The target is a bacterial protein of the nuclear transport factor 2 family, possibly a single domain of it. The site is a helical surface near its N-terminus, where small and aliphatic side chains lie among polar and charged ones, bordered by loops. The binder is a nanobody (VHH). All structures and outcomes here are computed predictions, and none is measured.

Target sequence: MSVAAGNQNRAIAVVVRELIASYLDREGFDAVAKPYHPRISDSLDHTFAPDVAGLPGVHLDVSSRLTHRLAVDLDGARRAGAINGAEVSAFVQYRSNKDISESFVILGLDHFTRLVRGDHLRPPP

Starting nanobody: EVQLVESGGGVVQPGGSLRLSCVASRILGDDSAIAWYRQTPGNQRDWLATIIGDSITFYADSVKGRFTVSRDNAKNTVYLQMNSLRPEDTALYYCRDFMINYWGQGTLVTVSS

Predicted starting complex, target first:
């Protein structure tokens, strides 16, 4: 069975977010996973908050689905990142049965250019 | 009330094996996520392994191939099988319920040199 049962997807997302945040924290960032709350009312802060916070200038979302949805997930991350004023928006795609550090990071070429240039490390104007 | 109880800790020789148990007071379903951590004095708790439901597993690279997490639904218990134990595995081992963010009290494992 290659696809998790529908009621497991939320648990997988909670676990994967924490694993990614922990990895980034061990790498020297003050990274934290978005808090899990099963009945949070939709608000702009909760709806658009990054799945992993603590990366300066970067909005980072996480996908743990087995079926990879690059465009949908990236478009969502870019929309939320723009609302939050992030210079770079990306998402992490967890890879089944791989170490968390082997996850893919997906971002647009334009945001990759900003990242390489270091634009995300500058104070906003 | 206690929601997670670890047991099975003890003293073992290097190269030995131990199986830890984590008994949950709430019924674990397919969307339950139970994890094992360990802690040495002066350090943060280190994540080791997680099981979601009874079959979806995640492992820290440091224990992959030596430790196995599993669940017995009939006993509502999650196990951590630890093989090829080393002195650096000496620690207090905790189980955690991710979904309600509850921690057990811990069980001590000592791998004597």
């Amino acid at each position: 069975m290659s696809v998790a049962a529908g009621n497991q997807n939320r648990a997988i997302a909670v676990v994967v977010r924490e694993l990614i945040a922990s990895y980034l924290d061990r790498e020297g960032f003050d990274a934290v996973a978005k808090p899990y709350h099963p009945r949070i009312s939709d608000s702009l802060d909760h709806t658009f908050a990054p799945d992993v916070a603590g990366l300066p200038g970067v909005h980072l979302d996480v996908s743990s689905r087995l079926t990879h949805r690059l465009a949908v997930d990236l478009d969502g991350a870019r929309r939320a990142g723009a609302i939050n004023g992030a210079e770079v928006s990306a998402f992490v795609q967890y890879r089944s049965n791989k170490d968390i550090s082997e996850s893919f990071v997906i971002l647009g070429l334009d945001h990759f250019t900003r990242l390489v240039r270091g634009d995300h490390l500058r104070p906003p104007p | 009330e206690v929601q997670l109880v670890e047991s099975g800790g003890g003293v073992v020789q290097p190269g030995g094996s131990l199986r830890l148990s984590c008994v949950a007071s709430r019924i674990l379903g397919d969307d339950s996520a139970i994890a094992w951590y360990r802690q040495t004095p002066g350090n943060q708790r280190d994540w080791l392994a997680t099981i979601i439901g009874d079959s979806i597993t995640f492992y820290a690279d440091s224990v992959k191939g030596r430790f196995t997490v599993s669940r017995d639904n009939a006993k509502n218990t999650v196990y951590l099988q630890m093989n090829s134990l080393r002195p650096e595995d000496t620690a207090l081992y905790y189980c955690r319920d991710f979904m309600i963010n509850y921690w057990g009290q811990g069980t001590l494992v000592t791998v004597s040199s």

Residues are numbered sequentially along each chain, without an antibody numbering scheme.

In the starting model, the binder's CDR1 lies by target N7 and Q8, its CDR2 covers the stretch from Q8 to L19, and its CDR3 reaches A11, V14, V15, E18 and Y36. Framework residues also touch the target. Each trial edits the best design so far, called the reference, and is ranked against it.

## Trial 1: D31F

Binder D31, in CDR1, rests against target N7 and is replaced by phenylalanine. The variant ranks worse. F31 still contacts N7 but finds no new partner, so a large nonpolar ring probably has little to gain at this polar edge.

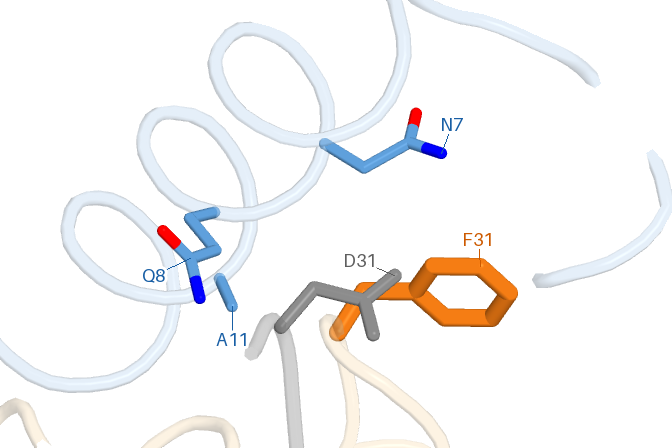
D31F beside target N7, Q8 and A11, with the old side chain in gray, the new one in orange and target residues in blue. Each close-up shows one of several predicted models, with close polar atoms joined by dashes; the description keeps to bonds found in a majority of the models.

## Trial 2: T50S

This edit removes a methyl group from binder T50, a CDR2 residue lying against target V15. The design ranks worse. S50 only grazes V15, although binder F98 gains contact with target V14. The methyl likely supplies useful nonpolar packing against the valine.

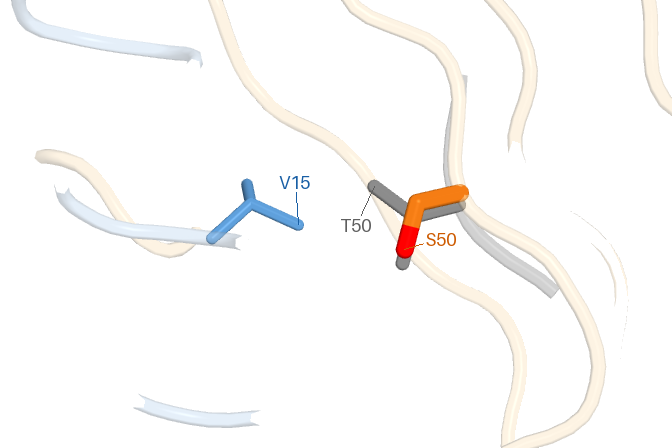
T50S with target V15.

## Trial 3: T50E and I52L

Two CDR2 residues of the binder change: T50, on target V15, and I52, which covers target A11, I12 and V15. Together the edits rank worse. The binder takes a different pose, in which E50 hydrogen-bonds to target Y94 and the backbone of target N97, while L52 merely brushes V15 and Y94. The new polar bonds apparently do not repay the lost hydrophobic packing, but neither edit can be blamed alone.

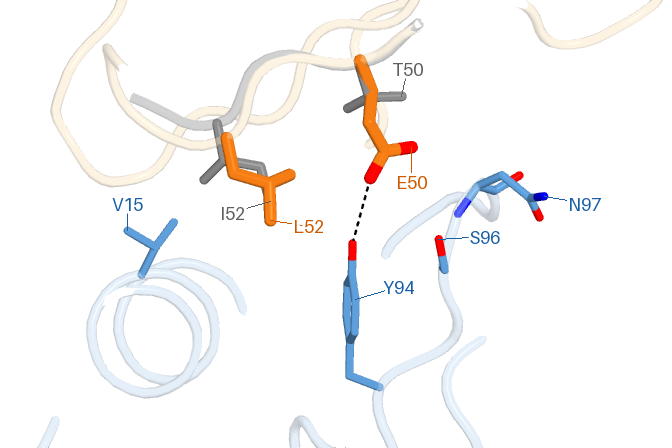
I52L and T50E with target V15, Y94, S96 and N97, the old binder laid onto the new pose.

## Trial 4: G53P

Binder G53, in CDR2, makes only glancing contact with target Q8. With proline here, the design ranks worse. The P53 backbone hydrogen-bonds to Q8, while binder D30 loses its own backbone bond to Q8 and gains contact with target A4. Proline restricts the backbone and may disturb how the two loops meet the helix.

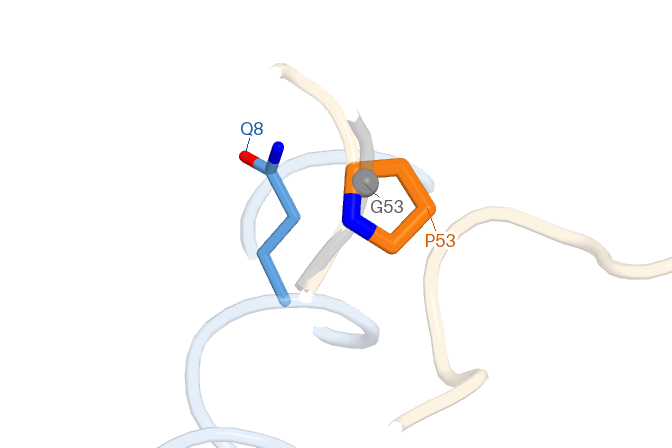
G53P with target Q8.

## Trial 5: F58R

Arginine replaces binder F58, a CDR2 residue whose ring lies against target V15, V16, L19 and Y94. The result ranks far worse, and the binder can no longer be placed with confidence. A flexible, charged side chain is probably a poor substitute for a ring on this hydrophobic patch.

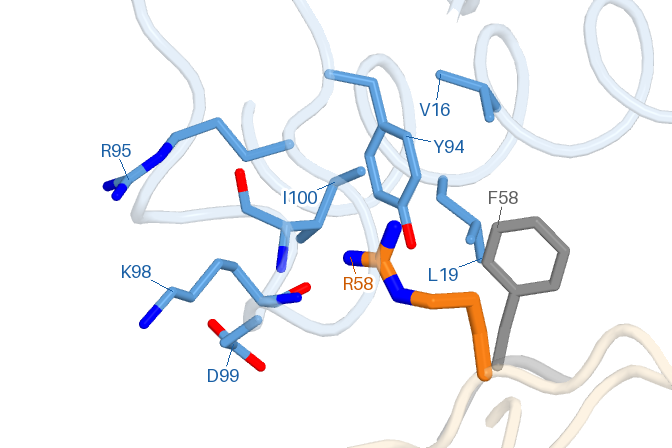
F58R laid onto the earlier design's pose, with nearby target residues including V16, L19, Y94 and D99.

## Trial 6: I56L and F98L

Binder I56, in CDR2, contacts target Q8 and I12, and binder F98, in CDR3, contacts target V15 and E18. Both become leucine. The pair ranks better and is carried forward as the reference.

L56 keeps the contact with I12, and L98 sits against target V14. Binder framework residue Y37 now meets target E18 and hydrogen-bonds to it. Binder F58 loses target V16 and Y94, and binder D46 comes near the like charge of target D25. The smaller residue at 98 may make room for Y37 to reach E18, though the gain cannot be assigned to either edit alone.

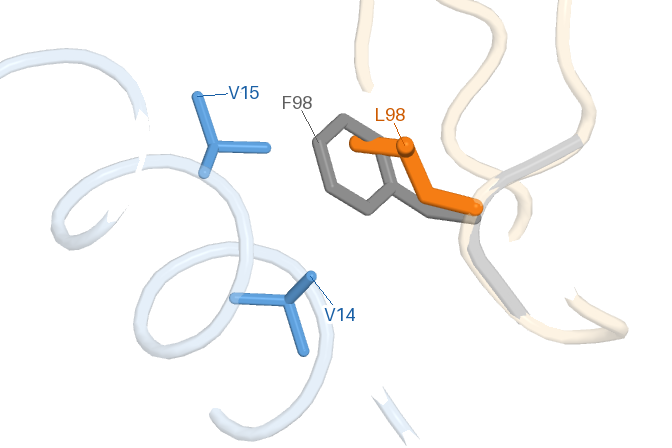
F98L with target V14 and V15, the old binder laid onto the new pose.

## Trial 7: A33S and F58L

Binder A33, in CDR1, lightly touches target A11 and V15, while binder F58 now rests on V15 and L19. Changed to serine and leucine respectively, they give a design that ranks far worse. No reliable pose emerges. A hydroxyl beside nonpolar residues, the loss of the aromatic ring, or both could be responsible.

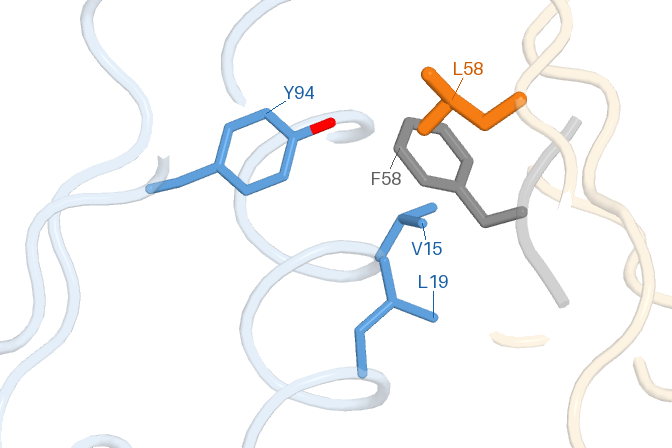
F58L with target V15, L19 and Y94.

## Trial 8: D31F and I34M

Both edits fall in the binder's CDR1, where D31 now just brushes target N7 and A11, and I34 has no consistent target contact. This variant ranks far worse, and its placement is uncertain. D31F was already unfavorable alone, though on an earlier reference. Position 34 usually faces a nanobody's core, so methionine might also alter the support for the loop.

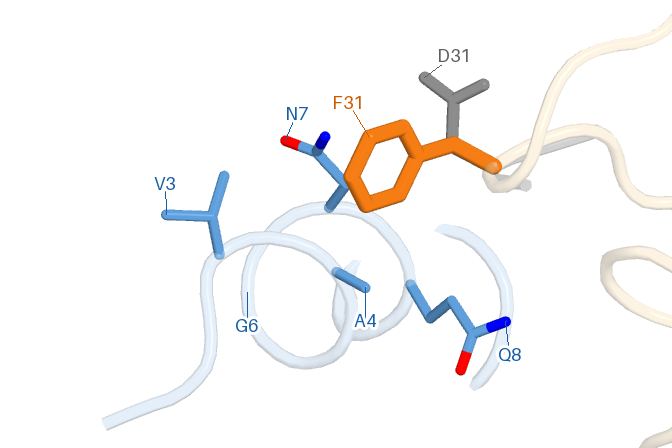
D31F laid onto the earlier design's pose, with target V3, A4, G6, N7 and Q8.

## Trial 9: F58A

Binder F58, on target V15 and L19, is cut back to alanine. The design ranks far worse. A58 makes no lasting contact with the target, and binder Y37 loses target E18, which binder L98 now touches instead. Because this edit stands alone, it suggests that the ring both covers the hydrophobic patch and helps seat the rest of the binder.

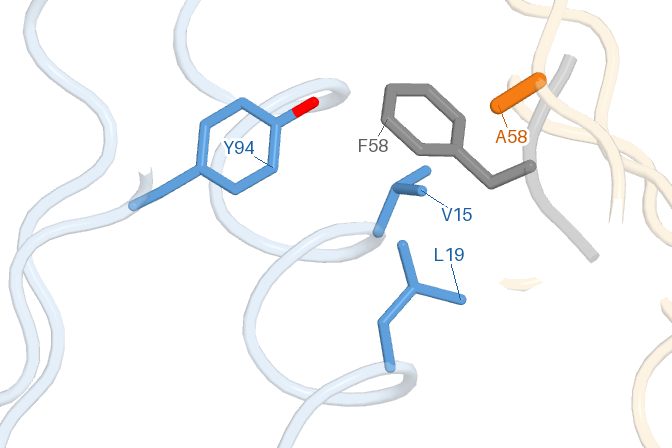
F58A with target V15, L19 and Y94.

## Trial 10: A33M and F58I

Methionine replaces binder A33, at the fringe of target A11 and V15, and isoleucine replaces binder F58, on V15 and L19. The combination ranks far worse and yields no dependable pose. Methionine may crowd the helix, and isoleucine may lack the ring's reach and flat surface. The two effects cannot be separated.

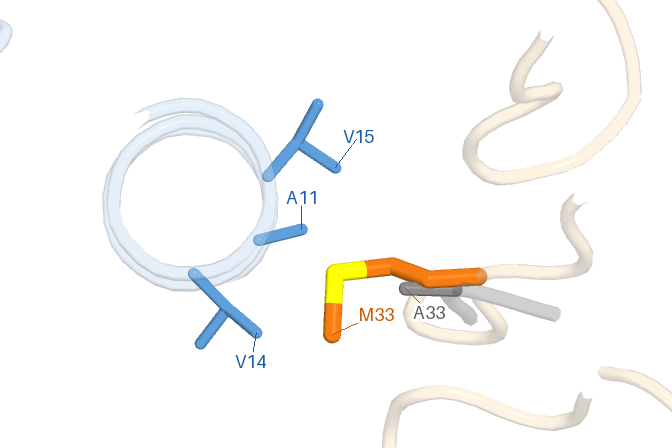
A33M with target A11, V14 and V15.

## Trial 11: I52P and L98R

Binder I52, which now spans target Q8, A11, I12 and V15, becomes proline, and binder L98, on target V14, becomes arginine. The variant ranks far worse, leaving the binding mode unresolved. Proline could distort CDR2 and give up broad packing, while arginine brings a charge to a nonpolar contact, albeit near target E18. Either could account for the drop.

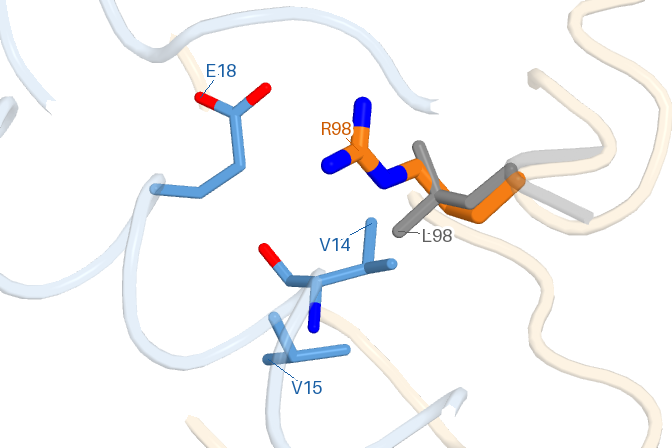
L98R laid onto the earlier design's pose, with target V14, V15 and E18.

## Trial 12: F58W

Tryptophan takes the place of binder F58 on target V15 and L19. The design ranks about the same, and the reference is unchanged. W58 keeps both contacts and hydrogen-bonds to target Y94. Binder K64 gains a salt bridge with target D99, but binder Y37 loses target E18. These changes may offset each other, and an aromatic ring appears to be what this position needs.

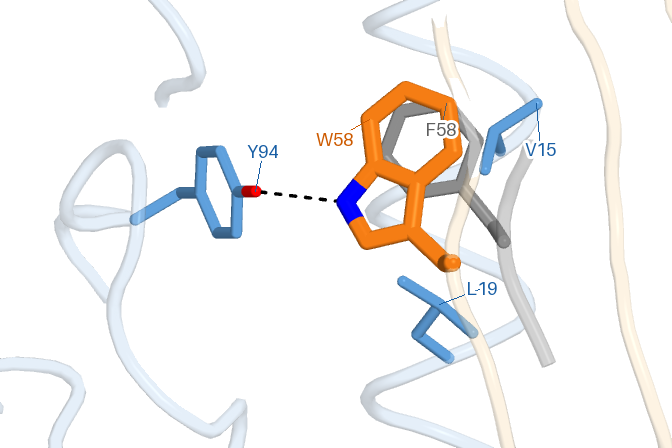
F58W with target V15, L19 and Y94.

## Trial 13: G53A

A methyl group is added to binder G53, which sits at the limit of contact with target Q8. The design ranks far worse. A53 scarcely touches Q8 either, but binder D30 loses its backbone hydrogen bond to that residue, and binder Y37 and W47 lose their packing against target E18. Proline also cost the D30 bond, so the loop may need a conformation or close fit that glycine allows.

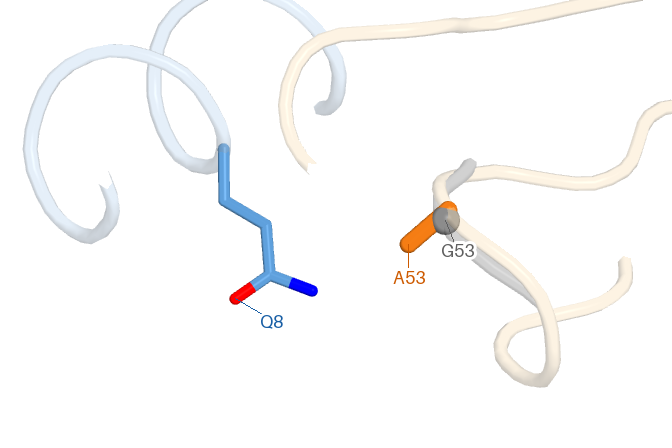
G53A with target Q8.

## Trial 14: L98Y

Binder L98, against target V14, is exchanged for tyrosine. This ranks worse. Y98 contacts both V14 and V15, and binder F58 regains target Y94, but binder Y37 loses its hydrogen bond and packing with target E18. That bond was also absent with phenylalanine at 98, which suggests that a ring here keeps Y37 from the glutamate.

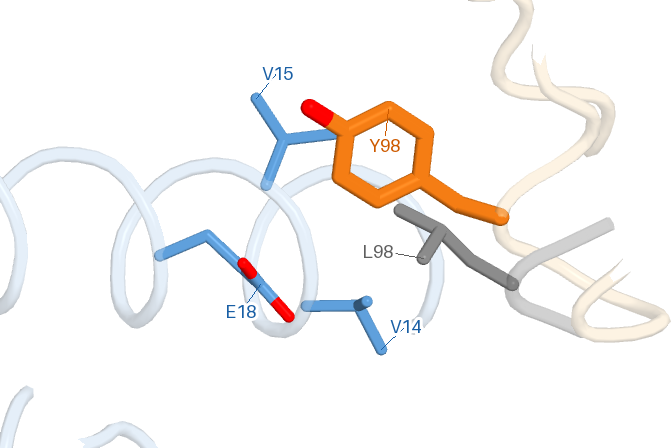
L98Y with target V14, V15 and E18.

## Trial 15: I100T

Binder I100, in CDR3, only skims target P38 and is changed to threonine. The design ranks better and becomes the reference. T100 has no persistent target contact, but its neighbor, binder N101, gains a hydrogen bond to the backbone of target Y36. The benefit is probably indirect, with the smaller, more polar residue letting CDR3 settle against the target loop.

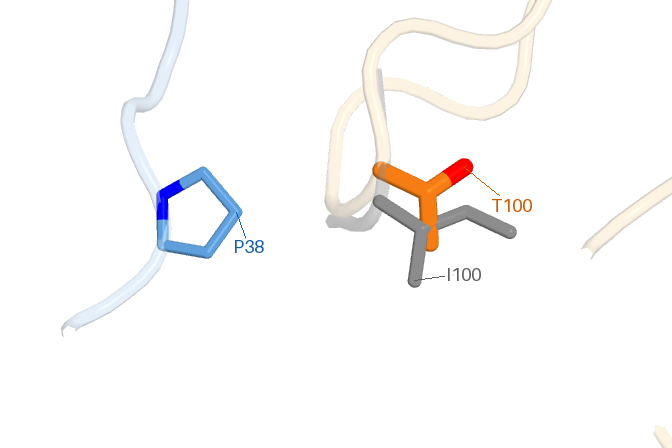
I100T with target P38.

## Trial 16: R96E and N101F

In the binder's CDR3, R96 forms a salt bridge with target E18, and N101 hydrogen-bonds to the backbone of target Y36. They become glutamate and phenylalanine. The variant ranks far worse, with no trustworthy pose. Glutamate would be expected to repel E18, and phenylalanine has no side-chain group to make the hydrogen bond, but the share of each edit is unknown.

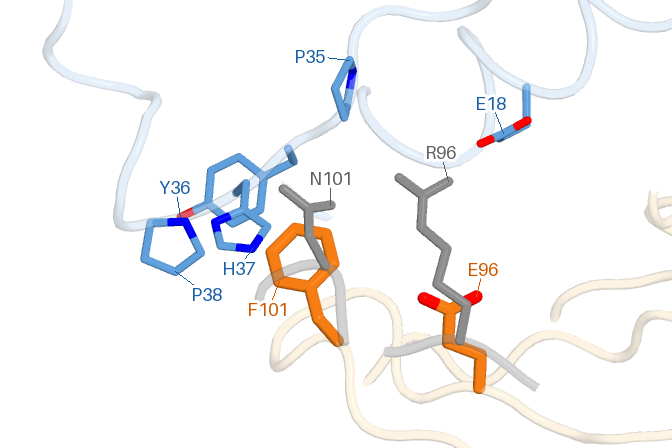
N101F and R96E with target E18, P35, Y36, H37 and P38.

## The final design

The best design overall is the one from trial 15, carrying I56L, F98L and I100T. It ranks far better than the start, and its interface is predicted with confidence.

Final nanobody: EVQLVESGGGVVQPGGSLRLSCVASRILGDDSAIAWYRQTPGNQRDWLATIIGDSLTFYADSVKGRFTVSRDNAKNTVYLQMNSLRPEDTALYYCRDLMTNYWGQGTLVTVSS

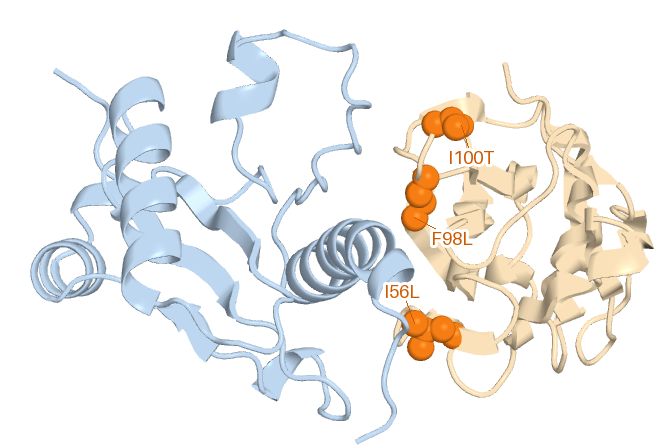
The final complex, with the target in pale blue, the binder in pale orange and the side chains that differ from the start as orange spheres.

## What the target wants

The predictions favor nonpolar cover for the helix face formed by target A11, I12, V14, V15 and L19. Binder T50, I52, L56, F58, L98, M99 and framework W47 provide it. The evidence is strongest at binder position 58, where phenylalanine and tryptophan rank alike and every design without an aromatic ring there ranks far worse. Threonine is preferred to serine at 50, and leucine to tyrosine at 98.

Around this patch, the favored design pairs target E18 with a positive charge from binder R96 and a hydrogen bond from binder Y37. Binder N101 bonds to the backbone of target Y36, a contact that appears with threonine at binder position 100. The backbone of binder D30 bonds to target Q8, and glycine at binder position 53 seems to preserve that arrangement.

On the binder, the predictions argue against replacing G53, against phenylalanine at 31, and against a charged or small residue at 58. Changes at 33, 34, 52, 96 and 101 also look unfavorable, although they were tested only in pairs. An added contact is not enough to improve predicted binding when it comes at the cost of the hydrophobic cover or the hydrogen bonds around it.